# Side-chain substitutions in a nanobody against a bacterial acylphosphatase

The target, a bacterial acylphosphatase: MIRKHIIFSGRVQGVGFRYTSCYFAQSLGLTGWVKNLWDGDVEMEVQGDPKSVARLVERLHEGRFIRIEHMETEEIPVIKEGSFREIY

The starting nanobody: EVQLVESGGGLVQPGGSLRLSCAASGRTISTLVMAWYRQAPGKGRELVAGITSRGSTGYADSVKGRFTISRDNAKNTLYLQMNSLRPEDTAVYYCAAHYLDFDFKYLGDSDTLFYWGQGTLVTVSS

The two are predicted to dock like this:
Amino acid sequence: MIRKHIIFSGRVQGVGFRYTSCYFAQSLGLTGWVKNLWDGDVEMEVQGDPKSVARLVERLHEGRFIRIEHMETEEIPVIKEGSFREIY
Amino acid sequence: EVQLVESGGGLVQPGGSLRLSCAASGRTISTLVMAWYRQAPGKGRELVAGITSRGSTGYADSVKGRFTISRDNAKNTLYLQMNSLRPEDTAVYYCAAHYLDFDFKYLGDSDTLFYWGQGTLVTVSS
């Protein structure tokens, strides 16, 4: 069980990124949240089994209109959490 | 998507050296976590060495001091320099990668990395 904080940069807003994140995170049993930042980046915290977290990130890189040019990542402490959702 | 092709395997005598290469395409390797794994006949795949997108490296205890992982971002190629080779280093060596960095301790489970080359055989024999 790991938790990651990730800032995604590139063509990541207005391209279904948050919807895609929630869809795949829920199907993979991941918890956390995703939100748009005012500067055009997307911020995420995601928690779960390491290979499931890796799978989510792979799916996002394969998104039809998504282009991730940079990820700033950090491992952070796990927390008790039961869902993955968009936040503001 | 990432494509990986290993090369440089072969037959070498004990005590010898060999340098493996892994040419990557589809993504620049500076944005990837990458690792070398090996699988000896009849055994499971084991982690040999890993390098994060920021250049931090880790090694299995069995190869520390003998093997060096490195990369050349200009050639988009990962390397494994193998020195002081022993018969027990005989294996098929695989290059693997992913978009998301993981600490070396998580790379021991080979299911964490999703992009794999086809492997290159290293035989260390008298």

The site combines a target helix, running roughly from Pro50 to Glu62, with neighboring strands. It offers nonpolar residues such as Ile2, Ala54 and Val57 among charged ones such as Lys51, Glu58 and Glu75. The nanobody reaches it mainly through its CDR3 loop. Residues are numbered sequentially along each chain, without an antibody numbering scheme.

All structures and outcomes here are computed predictions, and real binding may differ. Each trial makes one substitution in the template, the best design so far, and is judged against it.

## Trial 1

Changing the nanobody's arginine 54 to leucine is predicted to impair binding. Arg54, in CDR2, forms a salt bridge with target Glu72, and the leucine variant cannot be placed reliably on the target. Losing the charge pair is the likely cost.

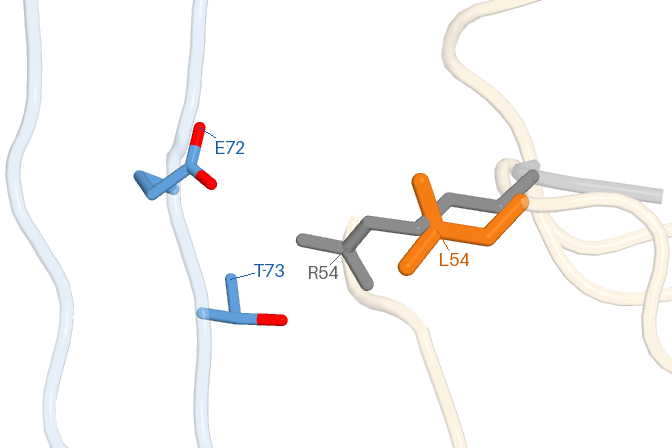
Arginine 54 to leucine, with the old side chain gray, the new one orange, and target Glu72 and Thr73 blue. Throughout, dashed lines are the polar contacts of just the one model drawn; some don't hold up in repeat predictions, and the text doesn't count them.

## Trial 2

Leucine 100 to tyrosine ranks far worse. In CDR3, Leu100 nestles against target Val53, Val57 and Thr73, where helix meets strand. The variant has no dependable binding geometry, perhaps because a large ring with a polar tip fits this mostly nonpolar spot poorly.

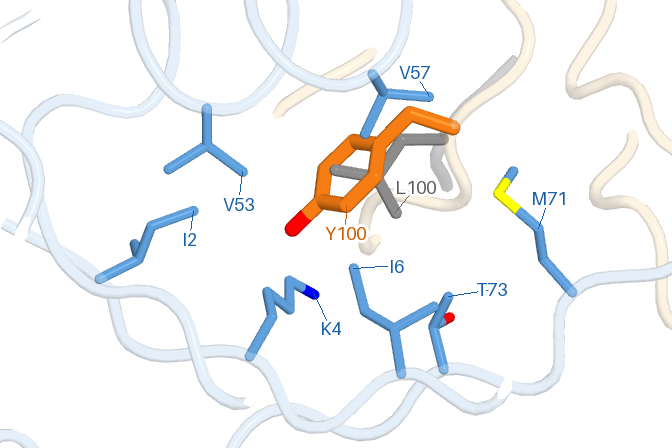
Leucine 100 to tyrosine, shown with target residues including Val53, Val57 and Thr73.

## Trial 3

With leucine 100 to phenylalanine, predicted affinity falls sharply. No convincing arrangement replaces leucine's fit between helix and strand. Since phenylalanine lacks tyrosine's hydroxyl, the shared problem is probably the ring's size or shape.

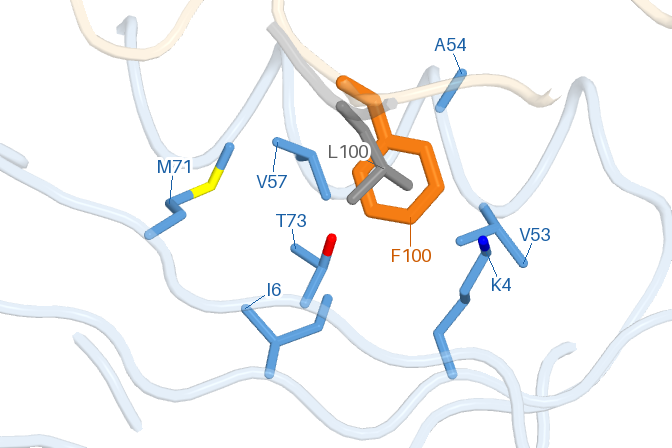
Leucine 100 to phenylalanine, with target Ile6, Val53, Val57 and Thr73 among its neighbors.

## Trial 4

Phenylalanine 102 to isoleucine is predicted to bind far worse. The CDR3 ring rests on target Ile2, Pro50 and Ala54, and without it the complex is uncertain. Isoleucine is also hydrophobic, but may be too short to span this patch.

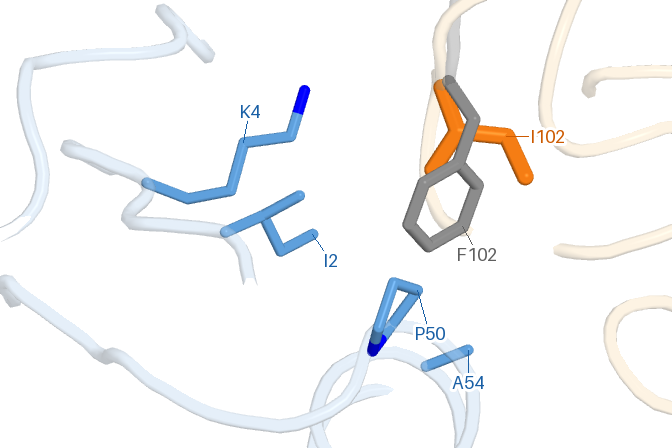
Phenylalanine 102 to isoleucine beside target Ile2, Lys4, Pro50 and Ala54.

## Trial 5

Predicted affinity falls on changing histidine 98 to leucine. His98, early in CDR3, hydrogen-bonds to the backbone of target Ala54 and lies against Ala54 and Val57. The variant's contacts are unresolved, but leucine's side chain cannot hydrogen-bond, which may explain the loss.

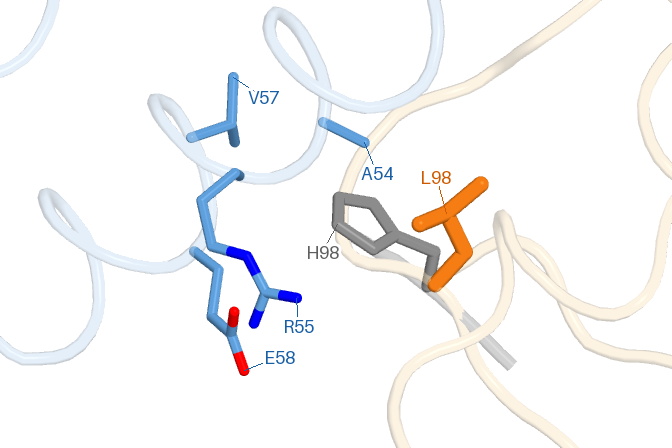
Histidine 98 to leucine near target Ala54, Arg55, Val57 and Glu58.

## Trial 6

Aspartate 103 to glutamine ranks worse. Asp103 in CDR3 sits near target Glu75, so removing its negative charge might be expected to relieve repulsion. Yet the variant finds no clear placement, and the contacts do not explain why.

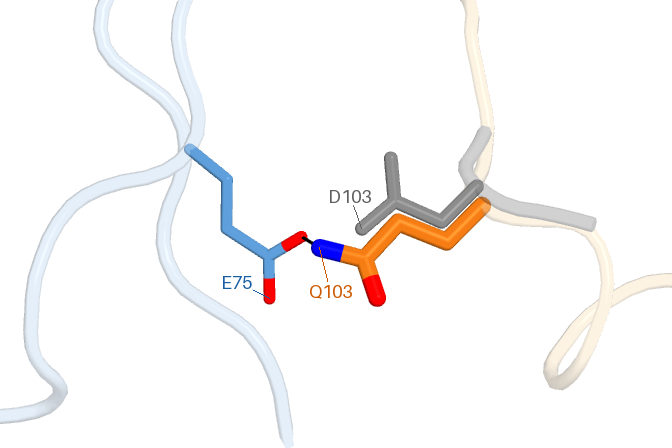
Aspartate 103 to glutamine, with target Glu75.

## Trial 7

Histidine 98 to proline is predicted to impair binding. The histidine's hydrogen bond to target Ala54 is given up, and no trustworthy complex emerges. Like leucine, proline lacks a polar side chain, and it may also distort the loop.

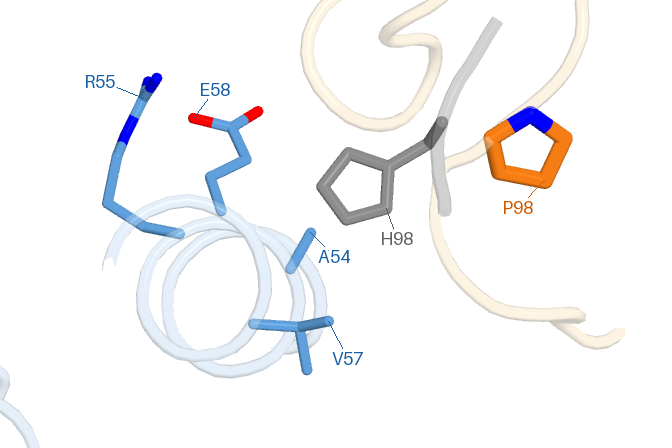
Histidine 98 to proline alongside target Ala54, Arg55, Val57 and Glu58.

## Trial 8

Changing tyrosine 115 to valine makes predicted affinity fall steeply. At the end of CDR3, Tyr115 leans on target Glu58 and hydrogen-bonds to it, whereas the variant's position is in doubt. Valine's short, nonpolar side chain may forfeit that contact or support the loop less well.

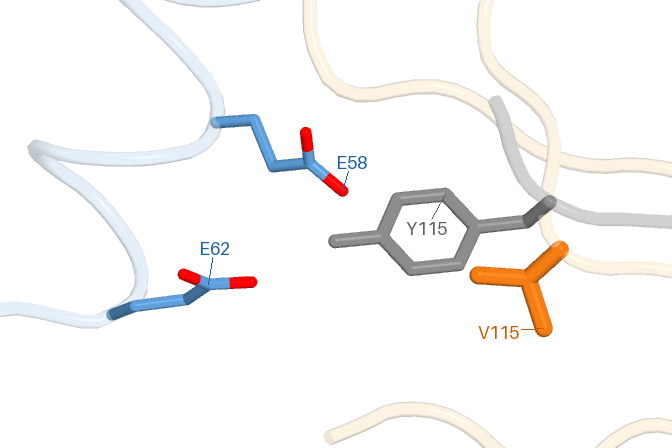
Tyrosine 115 to valine, with target Glu58 and Glu62.

## Trial 9

Phenylalanine 114 to glutamate ranks far worse. Phe114 in CDR3 covers Ala54, Arg55 and Glu58 on the target helix. The variant yields no reliable contacts, but a negative charge placed beside target Glu58 is plausibly repelled.

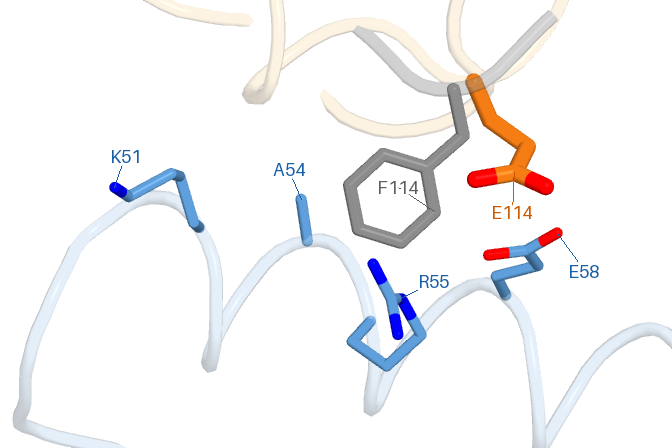
Phenylalanine 114 to glutamate near target Lys51, Ala54, Arg55 and Glu58.

## Trial 10

Tyrosine 99 to leucine is predicted to impair binding greatly. Tyr99 in CDR3 lies against target His61, while the leucine complex is poorly defined. A broad, flat ring may suit that histidine better than a branched chain. The starting design is still the template.

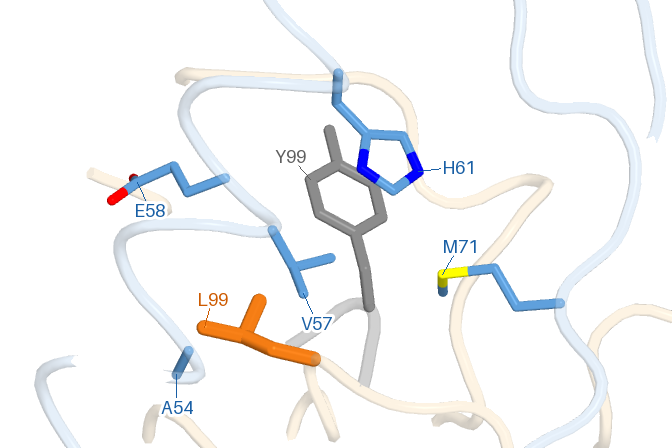
Tyrosine 99 to leucine, with target residues including Val57, Glu58 and His61.

## Trial 11

Threonine 112 to isoleucine is predicted to improve binding, and the variant becomes the template. Thr112 in CDR3 only grazes target Lys51 and Ala54. Isoleucine settles against Lys51, probably using its larger nonpolar surface to meet the lysine's hydrocarbon stem.

Elsewhere, nanobody Tyr106 gains contact with target Pro50, and nanobody Asp109 forms a salt bridge with target Lys51. Nanobody Tyr115 lets go of target Glu58, suggesting that this contact alone does not explain trial 8.

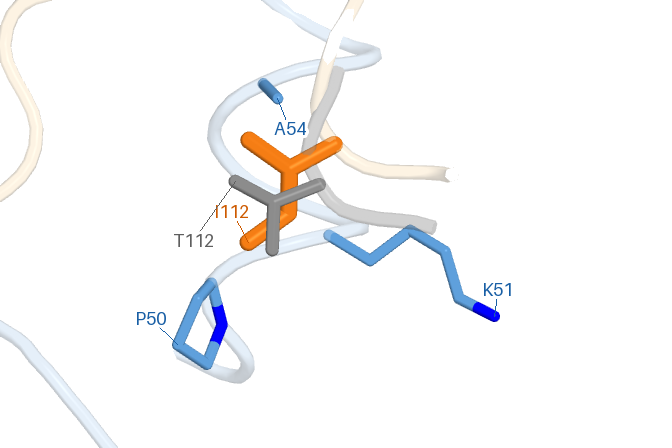
Threonine 112 to isoleucine beside target Pro50, Lys51 and Ala54.

## Trial 12

Aspartate 103 to glycine ranks far worse than the new template. Again, removing the like charge near target Glu75 leaves the docking uncertain. Aspartate may help shape the loop, and flexible glycine could disturb that shape more than glutamine does.

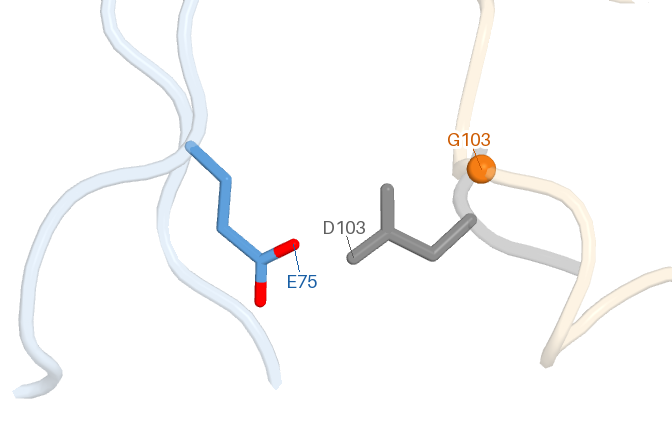
Aspartate 103 to glycine, with target Glu75.

## Trial 13

With phenylalanine 114 to lysine, predicted affinity rises sharply, and the substitution is carried forward. In this template, Phe114 rests only on target Glu58. Lysine keeps that contact and adds a salt bridge to target Glu62. Together with the glutamate result, this suggests that the acidic end of the helix favors a positive partner.

Nanobody Asp111 and Ile112 also gain backbone hydrogen bonds to target Arg55, while nanobody His98 loses contact with target Val57.

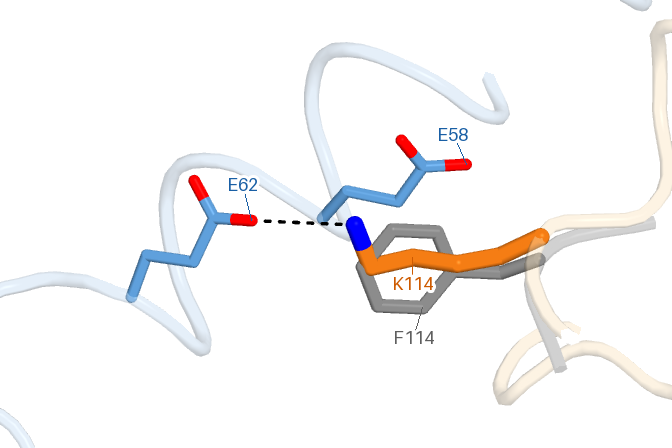
Phenylalanine 114 to lysine near target Glu58 and Glu62.

## Trial 14

Aspartate 109 to tyrosine is predicted to bind far worse. Asp109 in CDR3 now just brushes target Lys51, and tyrosine makes no consistent target contact, although nanobody Leu100 gains one with target Val53. These changes hardly explain so large a drop; lost attraction to Lys51 or altered loop shape may contribute.

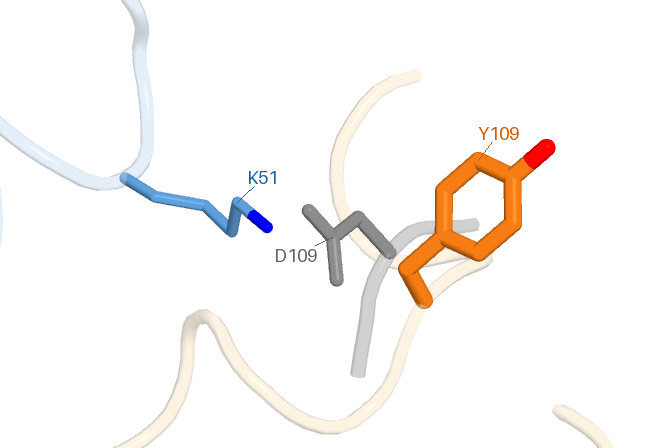
Aspartate 109 to tyrosine, with target Lys51.

## Trial 15

Predicted affinity falls steeply with isoleucine 112 to glutamine. Both side chains touch target Pro50 and Lys51, but the backbone hydrogen bond to target Arg55 gives way to a bond with the backbone of Lys51. Nanobody Tyr106 also loses its hold on target Glu75. With threonine and glutamine both ranking below isoleucine, this position seems to prefer a nonpolar side chain.

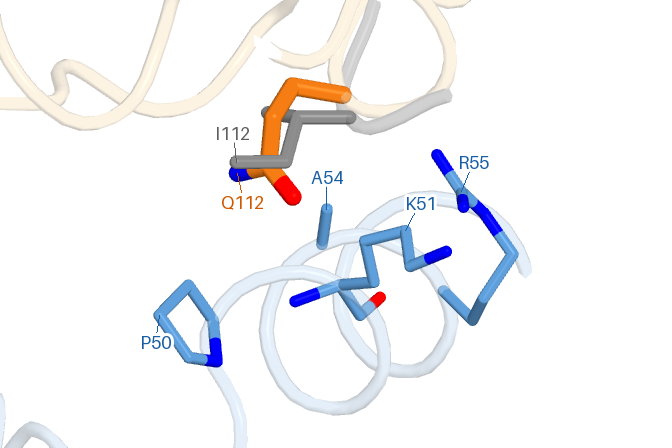
Isoleucine 112 to glutamine among target Pro50, Lys51, Ala54 and Arg55.

## Trial 16

Tyrosine 106 to serine ranks worse. Tyr106 in CDR3 spreads over target Ile2, Pro50 and Glu75 and hydrogen-bonds to Glu75. Serine scarcely reaches Pro50, and nanobody Leu100 loses contact with target Val57. A hydroxyl apparently does little here without the ring's reach and surface.

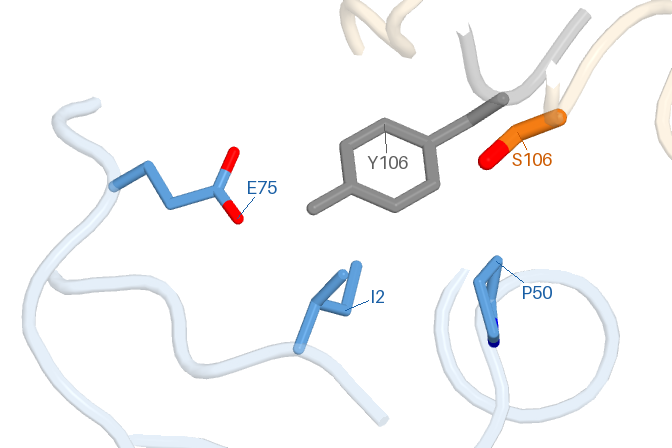
Tyrosine 106 to serine beside target Ile2, Pro50 and Glu75.

## Trial 17

Histidine 98 to asparagine is predicted to bind better and is kept. In this template, His98 touches target Ala54 and Glu58, hydrogen-bonding to Glu58 and to the backbone of Ala54. Asparagine retains only the contact and hydrogen bond with Glu58, so no new interaction explains the gain. It may fit more easily while preserving the polar bonding that leucine and proline lack.

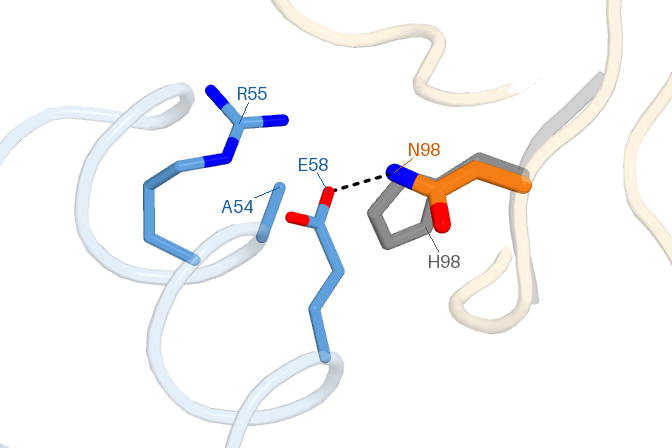
Histidine 98 to asparagine near target Ala54, Arg55 and Glu58.

## The best design and what the target favors

The best design overall: EVQLVESGGGLVQPGGSLRLSCAASGRTISTLVMAWYRQAPGKGRELVAGITSRGSTGYADSVKGRFTISRDNAKNTLYLQMNSLRPEDTAVYYCAANYLDFDFKYLGDSDILKYWGQGTLVTVSS

It carries threonine 112 to isoleucine, phenylalanine 114 to lysine and histidine 98 to asparagine. It ranks far better than the start, and its interface is predicted with confidence.

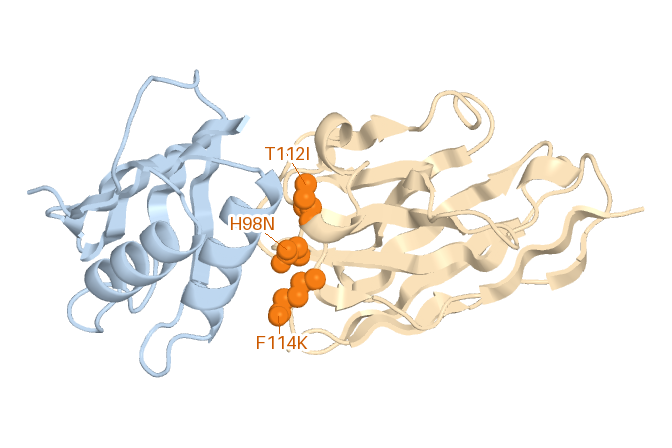
The final complex, with the target pale blue, the nanobody pale orange and the substituted side chains as orange spheres.

The predictions favor a closely fitted hydrophobic center between helix and strands. Nanobody Leu100 meets target Ile6, Val57 and Thr73, while the rings of nanobody Phe102 and Tyr106 cover target Ile2 and Pro50. Another ring, nanobody Tyr99, lies against target Glu58 and His61.

Around this center, they favor complementary charges: nanobody Arg54 with target Glu72, nanobody Lys114 with target Glu62, and nanobody Asp109 with target Lys51. A compact hydrogen-bonding side chain at position 98 suits target Glu58, and a nonpolar one at 112 suits the area around target Pro50. Backbone hydrogen bonds tie nanobody Asp101 to target Lys4, and nanobody Asp111 and Ile112 to target Arg55.

In the binder, the predictions argue against rings at 100, leucine or proline at 98, negative charge at 114, and smaller replacements for the rings at 99, 102 and 106. They also favor keeping Asp103 and Tyr115, whose value is not apparent from the final contacts.